Q: What surface of the target does the binder cover?

A: An exposed strand and nearby loops of ribulose-5-phosphate 4-epimerase/fuculose-1-phosphate aldolase from Desulfofustis. All structures and binding effects here are predictions from computer-built interfaces, not measurements.

Q: The target sequence is: MMSTTAEGVSKFTLQFVEQECIDDAMIREVEAWRQILWRLGLIGRSPERYDGTGYGNISVRISGDNFAGFLVSGTQTGGLPALSAKHYAWVTDWDPAGNTVTARGLTAPSSEALTHGQIYGLDDAVQCVVHAHCPEIWLQADRLHLPCTDPAASYGTPEMAREVQRIFADCRRSGQRLLVMGGHLDGVISFGENPAGAVGVMIEMLALSLAQGGPEDGP

The starting minibinder, of 63 residues, is: MTLIFDTKNGRTREEAMAKIQEAARQLRLASGRPILLNLVVEPIEPDHPGEDAKRWTATLTVL

Modelled complex:
């Protein structure tokens, strides 16, 4: 019997208070960058892909006298061209080993929020994290020498969180701010000290991927 | 005060989460105040080996 089975996909636990706690000023900048990602198809929704599920999310770290954590675009928001504060969630605590997130807001975070939290926990300088779906980058991870998680680690699991932690050290040493989720079809993550940095590296890598003249040679 | 269990299924993790979040929204509207919830989303194994459809279950508990 193989050691990995369907049991390798861990349950996700969210402790959630559904309440109004975010205003538009708090998300104005990050939402502008999310809309750019949306126009590029890196965050979105397509009936033919992923069983019609919306994909991608963006987050920004928050710090203040009365709060900490991060704001993340909520579950199932990928299909919306513009979000308002009600579509973001405030993640206040996370436990990668327990696959658990604590959050507040009018929209729940996706299970991908745990991966955002993992990166925030690994490096205090990170202020923005982007999760996108990009076949052009994902399929060329080896050719582009990109850090990549083990394909056996499924998204939304403690295994994925451990893999992200493992390859984050390589990212730190090389200065690379984008990694590929080998166990999550088309899944890529970038991060930076501000939204422009996190989104910028995603766009730059997409351009490099397209410039390779990859296997698709077309749309 | 009342511990409420509700369960929703989806073809994907995100679909199940969206359905249970709608149930949570309705509960908040009925109560008129914020409620601490525990939402658990997990996969459901197919009834038979070889079946392609994988489903996800989201369970809502009031804390």
């Amino acid at each position: 019997m193989m050691s990995t089975t369907a049991e390798g996909v861990s349950k996700f636990t969210l402790q959630f208070v559904e309440q109004e706690c975010i205003d538009d000023a708090m998300i104005r900048e990050v939402e502008a960058w999310r809309q750019i990602l949306w126009r590029l198809g890196l965050i979105g929704r397509s009936p033919e892909r992923y069983d019609g599920t919306g994909y991608g999310n963006i987050s920004v770290r928050i710090s203040g006298d009365n709060f900490a954590g991060f704001l993340v675009s909520g579950t199932q928001t990928g299909g919306l061209p513009a979000l308002s504060a009600k579509h973001y969630a405030w993640v206040t605590d996370w436990d990668p080993a327990g696959n658990t997130v604590t959050a507040r807001g009018l929209t729940a975070p996706s299970s991908e929020a745990l991966t955002h939290g993992q990166i925030y926990g690994l490096d205090d300088a990170v202020q923005c994290v982007v999760h996108a779906h990009c076949p052009e980058i994902w399929l060329q991870a080896d050719r582009l020498h990109l850090p990549c998680t083990d394909p056996a680690a499924s998204y939304g699991t403690p295994e994925m969180a451990r893999e992200v932690q493992r390859i984050f050290a390589d990212c730190r040493r090389s200065g690379q701010r984008l990694l590929v989720m080998g166990g999550h079809l088309d899944g890529v993550i970038s991060f930076g000290e501000n939204p422009a940095g996190a989104v910028g590296v995603m766009i730059e890598m997409l351009a490099l991927s397209l410039a390779q003249g990859g296997p698709e040679d077309g749309p | 005060m009342t511990l409420i269990f509700d369960t929703k299924n989806g073809r994907t993790r995100e679909e199940a989460m969206a359905k249970i979040q709608e149930a949570a929204r309705q509960l908040r509207l009925a109560s008129g105040r914020p409620i601490l919830l525990n939402l658990v989303v997990e996969p459901i194994e197919p009834d038979h080996p070889g079946e392609d459809a994988k489903r996800w279950t989201a369970t809502l508990t009031v804390l």

How do they meet?

A: The binder's second strand pairs with the target's strand, joining Leu37, Leu39 and Val41 by backbone hydrogen bonds to target Phe16, Leu14 and Phe12, respectively. The binder's first helix lies alongside. This design is the initial reference for comparison.

Q: What happens with Glu15 to Val, Met17 to Trp and Leu37 to Asn?

A: Predicted affinity decreases, and no reliable pose emerges. On the helix, Glu15 has no steady contact, while Met17 rests against target Phe12. Tryptophan may crowd that spot, or asparagine may weaken the pairing strand, but their effects cannot be separated.

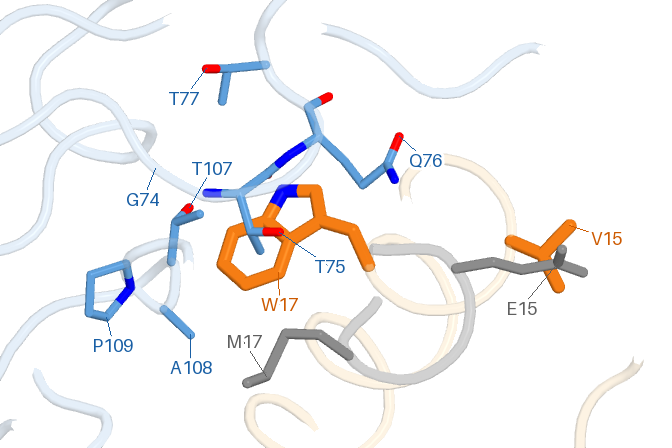
Met17 to Trp and Glu15 to Val, overlaid on the earlier pose near target Gln76 and Thr107, with old side chains gray, new ones orange and target residues blue. Only one of the repeated predictions is pictured each time, with dashes for its possible hydrogen bonds; the text goes by what most predictions agree on, which may be fewer bonds.

Q: And Met17 to Leu with Leu36 to Trp?

A: Predicted affinity is far lower, with the binder's placement uncertain. Branched leucine may fit target Phe12 less well than flexible methionine, or tryptophan may be too bulky where the strand's Leu36 meets target Val17.

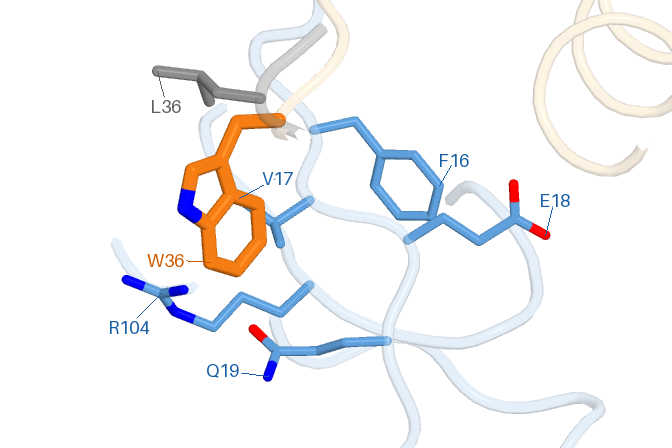
Leu36 to Trp, overlaid on the earlier pose beside target Phe16, Val17 and Glu18.

Q: What about Arg11 to Lys and Val40 to Thr?

A: The pair is predicted to be very damaging, leaving no dependable pose. The helix's Arg11 only grazes target Asp51, whereas the strand's Val40 lies against target Lys11 and Thr13. Threonine's hydroxyl may spoil that packing, though neither replacement is isolated.

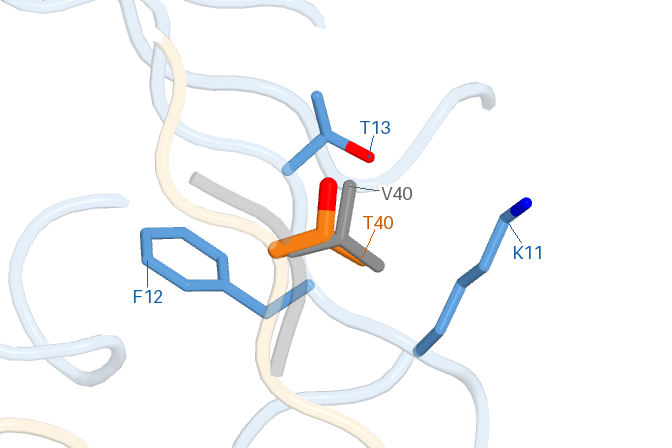
Val40 to Thr, overlaid on the earlier pose with target Lys11, Phe12 and Thr13.

Q: How do Gln21 to Met and Asp52 to Glu fare?

A: The modelled interaction gets stronger, and this becomes the reference. The helix's Gln21 hydrogen-bonds to the backbone of target Leu106 and Ala108; methionine gives that up and nestles against target Phe16 and Ala108, a plausible home for a nonpolar chain. Binder Arg13 also gains contact with target Phe12, and binder Glu14 a hydrogen bond to target Ser111. Loop position 52 makes no steady contact, but may contribute.

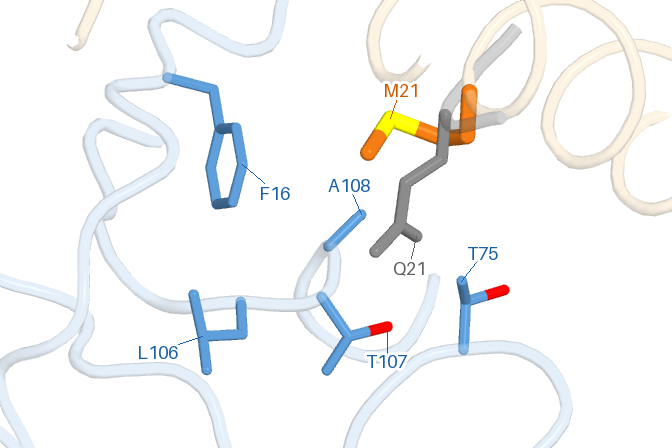
Gln21 to Met among target Phe16, Leu106, Thr107 and Ala108.

Q: What does Gln26 to Ala do?

A: Predicted affinity increases, so alanine is carried forward. Neither side chain touches the target steadily, and the contacts offer no explanation. Alanine may simply stabilize the helix.

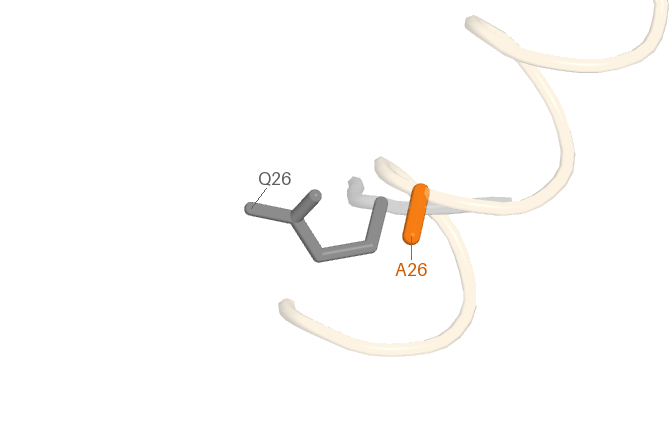
Gln26 to Ala, with no target residue close enough to draw.

Q: And Arg13 to Asn?

A: The modelled interaction gets much weaker. Arginine reaches from the helix to target Phe12 and hydrogen-bonds to the backbone of target Ser111 and Gly156. Asparagine, probably too short, keeps none of this. The pose shifts, and despite new contacts along the target's strand, binder Glu14 loses target Thr53 and Tyr155.

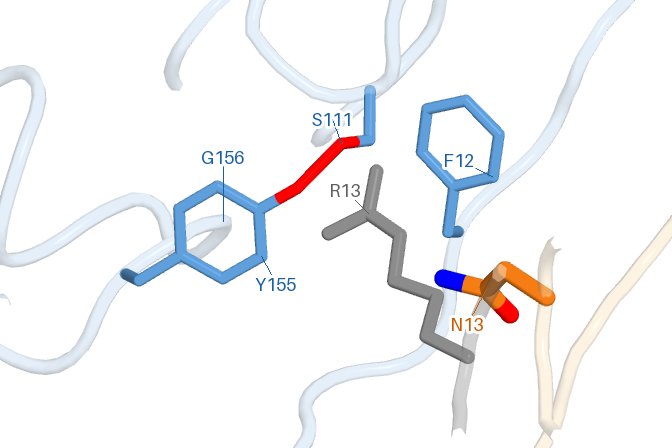
Arg13 to Asn near target Phe12, Ser111, Tyr155 and Gly156.

Q: What comes of Glu14 to Met with Ile35 to Glu?

A: This step underperforms badly in silico and yields no trustworthy pose. Methionine cannot replace Glu14's hydrogen bonds to target Ser111 and Tyr155. On the strand, Ile35 brushes target Glu18, which could repel a glutamate. Either might be responsible.

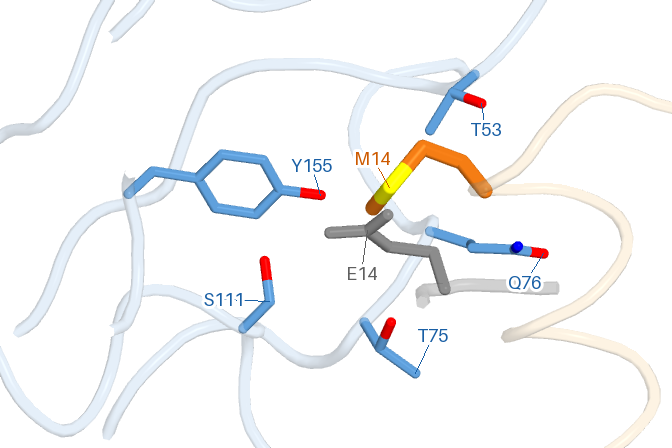
Glu14 to Met, overlaid on the earlier pose near target Thr53, Ser111 and Tyr155.

Q: How about Arg13 to Gln and Val40 to Ile?

A: Predicted affinity is lower. Glutamine hydrogen-bonds to target Ser111 but misses target Phe12 and Gly156, and binder Glu14 loses its hydrogen bonds to target Ser111 and Tyr155. Isoleucine preserves valine's contact with target Lys11, so losing arginine's reach seems the likelier cause.

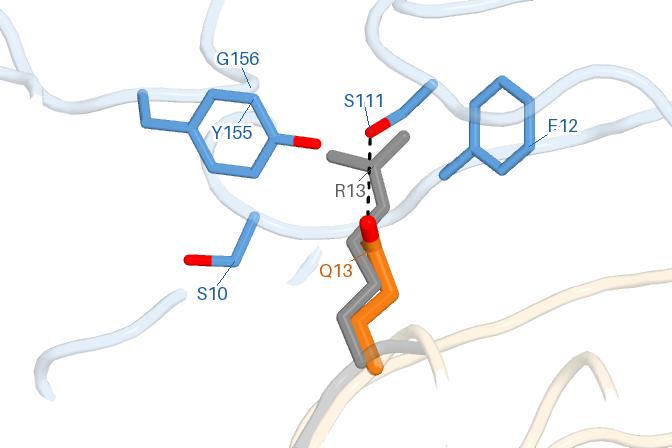
Arg13 to Gln beside target Phe12, Ser111 and Gly156.

Q: What is the effect of Leu39 to Phe?

A: Predicted affinity decreases. The strand keeps its backbone bond and packing with target Leu14, and the ring adds target Phe16. Binder Pro43 gains target Val9, but binder Glu14 leaves target Thr53. The larger side chain may disturb how the helix sits.

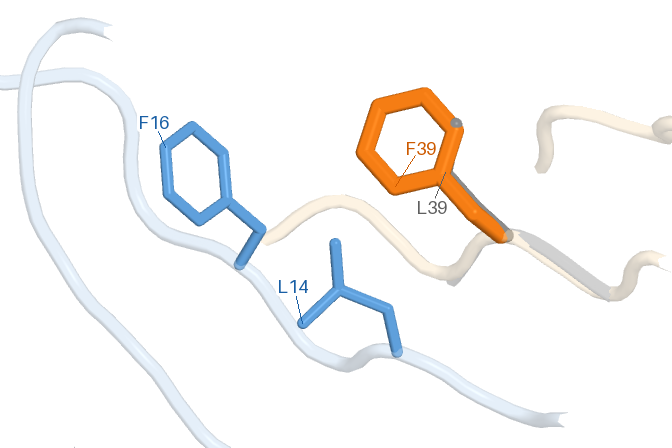
Leu39 to Phe with target Leu14 and Phe16.

Q: And Arg11 to Lys, Glu14 to Arg and Leu39 to Asn together?

A: They are predicted to be severely damaging. The pose shifts: Arg14 rests on target Val9 without glutamate's hydrogen bonds, and binder Arg13 loses target Phe12 and Gly156. Asn39 retains the backbone bond to target Leu14 but not the nonpolar packing, while Lys11 has no steady partner. Charge reversal and lost packing are both plausible causes.

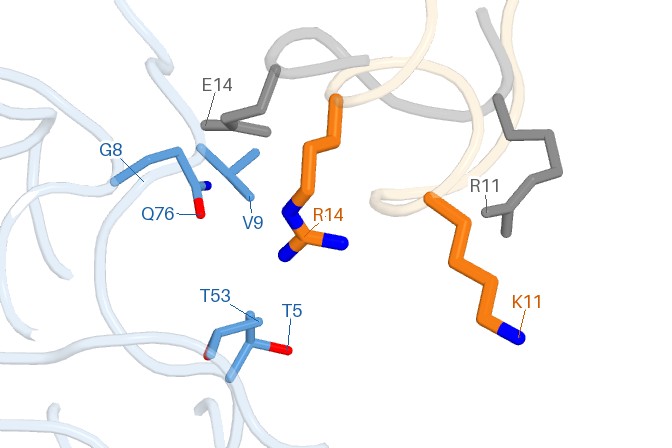
Glu14 to Arg and Arg11 to Lys, with the old binder overlaid on the new pose near target Val9, Thr53 and Gln76.

Q: What follows from Thr12 to Glu, Gly50 to Asp and Trp56 to Leu?

A: Predicted affinity is much higher, making this the reference. Thr12, on the helix, only skims target Asp51; Gly50, in a loop, and Trp56, on the third strand, lack steady contacts, as do all three new residues. The effect therefore looks indirect. In a shifted pose, binder Glu14 forms a salt bridge with target Arg45 and a hydrogen bond to target Gly54's backbone, and binder Ala24 meets target Glu18. Binder Arg13 lets go of target Phe12 and Gly156. No single replacement can take the credit.

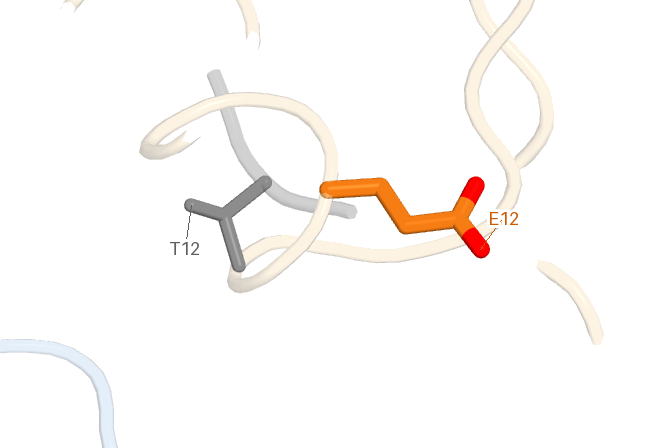
Thr12 to Glu, with the old binder overlaid on the new pose and no target residue near enough to draw.

Q: What about Leu37 to Arg and Leu63 to Ile?

A: The modelled interaction gets far weaker, and the pose becomes unreliable. Leu37 both pairs with and packs against target Phe16, a nonpolar setting that probably suits arginine poorly. The terminal Leu63 touches target Val17, so its replacement may also matter.

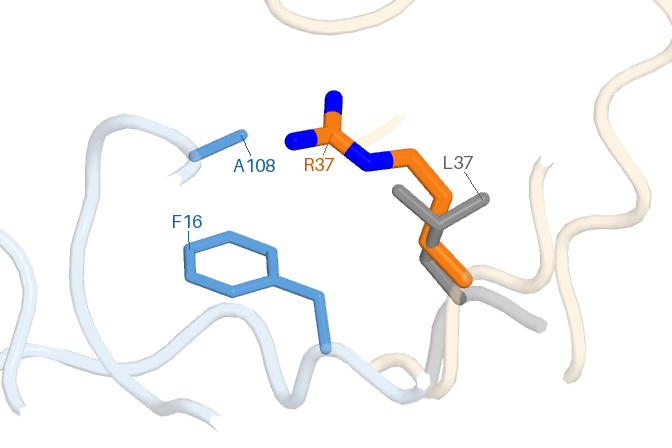
Leu37 to Arg near target Phe16 and Ala108.

Q: And Leu36 to Glu with His48 to Glu?

A: Both are predicted to be tolerated, with no clear gain, so the reference stays. Leu36 now only brushes target Phe16 and Val17, and glutamate still grazes the former. Loop position 48 has no steady contact either way, so little seems at stake.

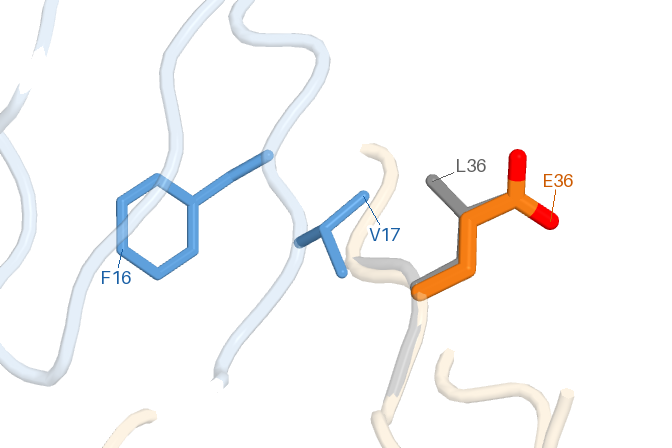
Leu36 to Glu beside target Phe16 and Val17.

Q: How do Leu36 to Ile and Val41 to Gln compare?

A: Predicted affinity is about the same, and neither is kept. Position 36 remains peripheral. Gln41 preserves valine's backbone bond and packing with target Phe12, which may explain the tolerance, although binder Leu63 loses target Val17.

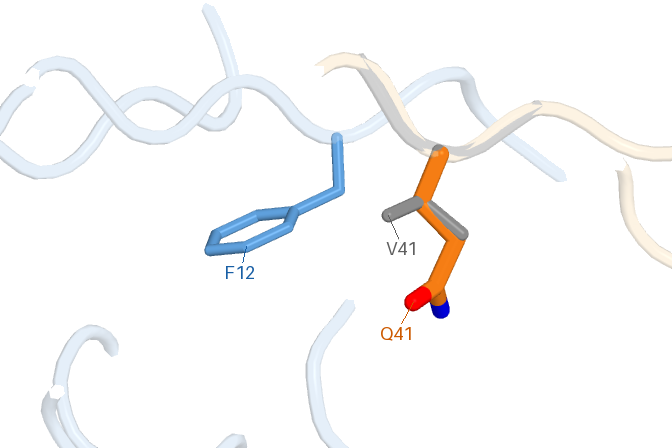
Val41 to Gln with target Phe12.

Q: What happens with Asn9 to Glu and Ile35 to Asn?

A: Predicted affinity hardly moves, and the reference stands. Asn35 keeps the backbone pairing with target Glu18 and adds a side-chain hydrogen bond to it. In a loop, Glu9 brings a like charge near target Asp51, which asparagine merely grazes. The effects may cancel, or both be small.

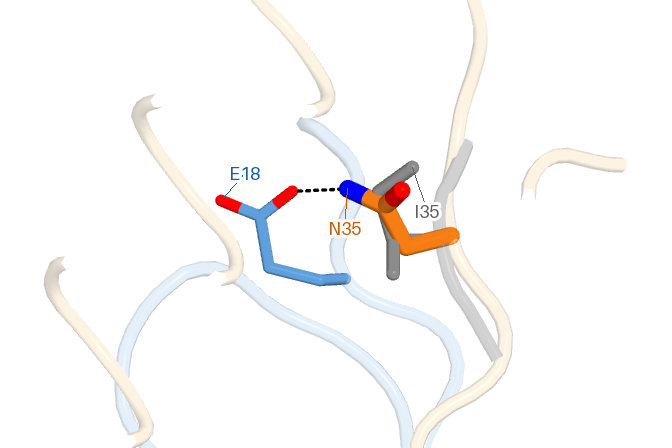
Ile35 to Asn with target Glu18.

Q: Which design comes out best?

A: The one carrying Thr12 to Glu, Gln21 to Met, Gln26 to Ala, Gly50 to Asp, Asp52 to Glu and Trp56 to Leu. It far outperforms the start in silico, with a confidently modelled interface.

Its sequence is: MTLIFDTKNGREREEAMAKIMEAARALRLASGRPILLNLVVEPIEPDHPDEEAKRLTATLTVL

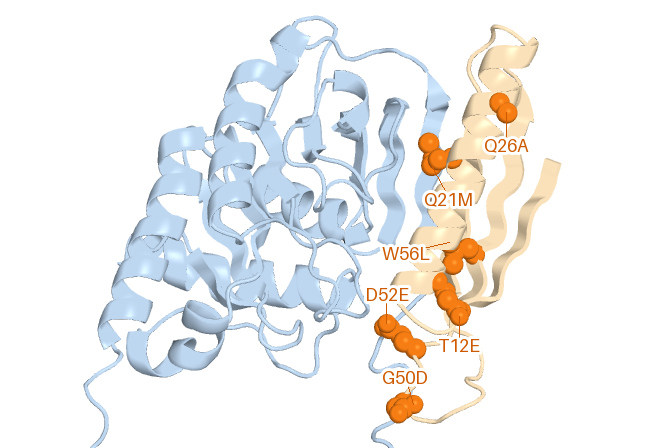
The final complex, with the target pale blue, the binder pale orange and side chains that differ from the start as orange spheres.

Q: What does this target want from a binder?

A: The predictions favor a strand pairing through binder positions 35, 37, 39 and 41, with leucines at 37 and 39 covering target Phe16 and Leu14, and Val40 against target Lys11. On the helix, they favor nonpolar Met21 against target Phe16, acidic Glu14 facing target Arg45, and basic Arg28 facing target Glu18. Binder positions 36 and 41 allow some variety, and replacements away from the interface can help.

They disfavor phenylalanine at binder position 39 and shortening Arg13, at least in the earlier pose where that arginine anchors the helix. Polar residues at 37, 39 or 40, and replacements of Glu14 or Met17, also look risky, though these appear only in combinations.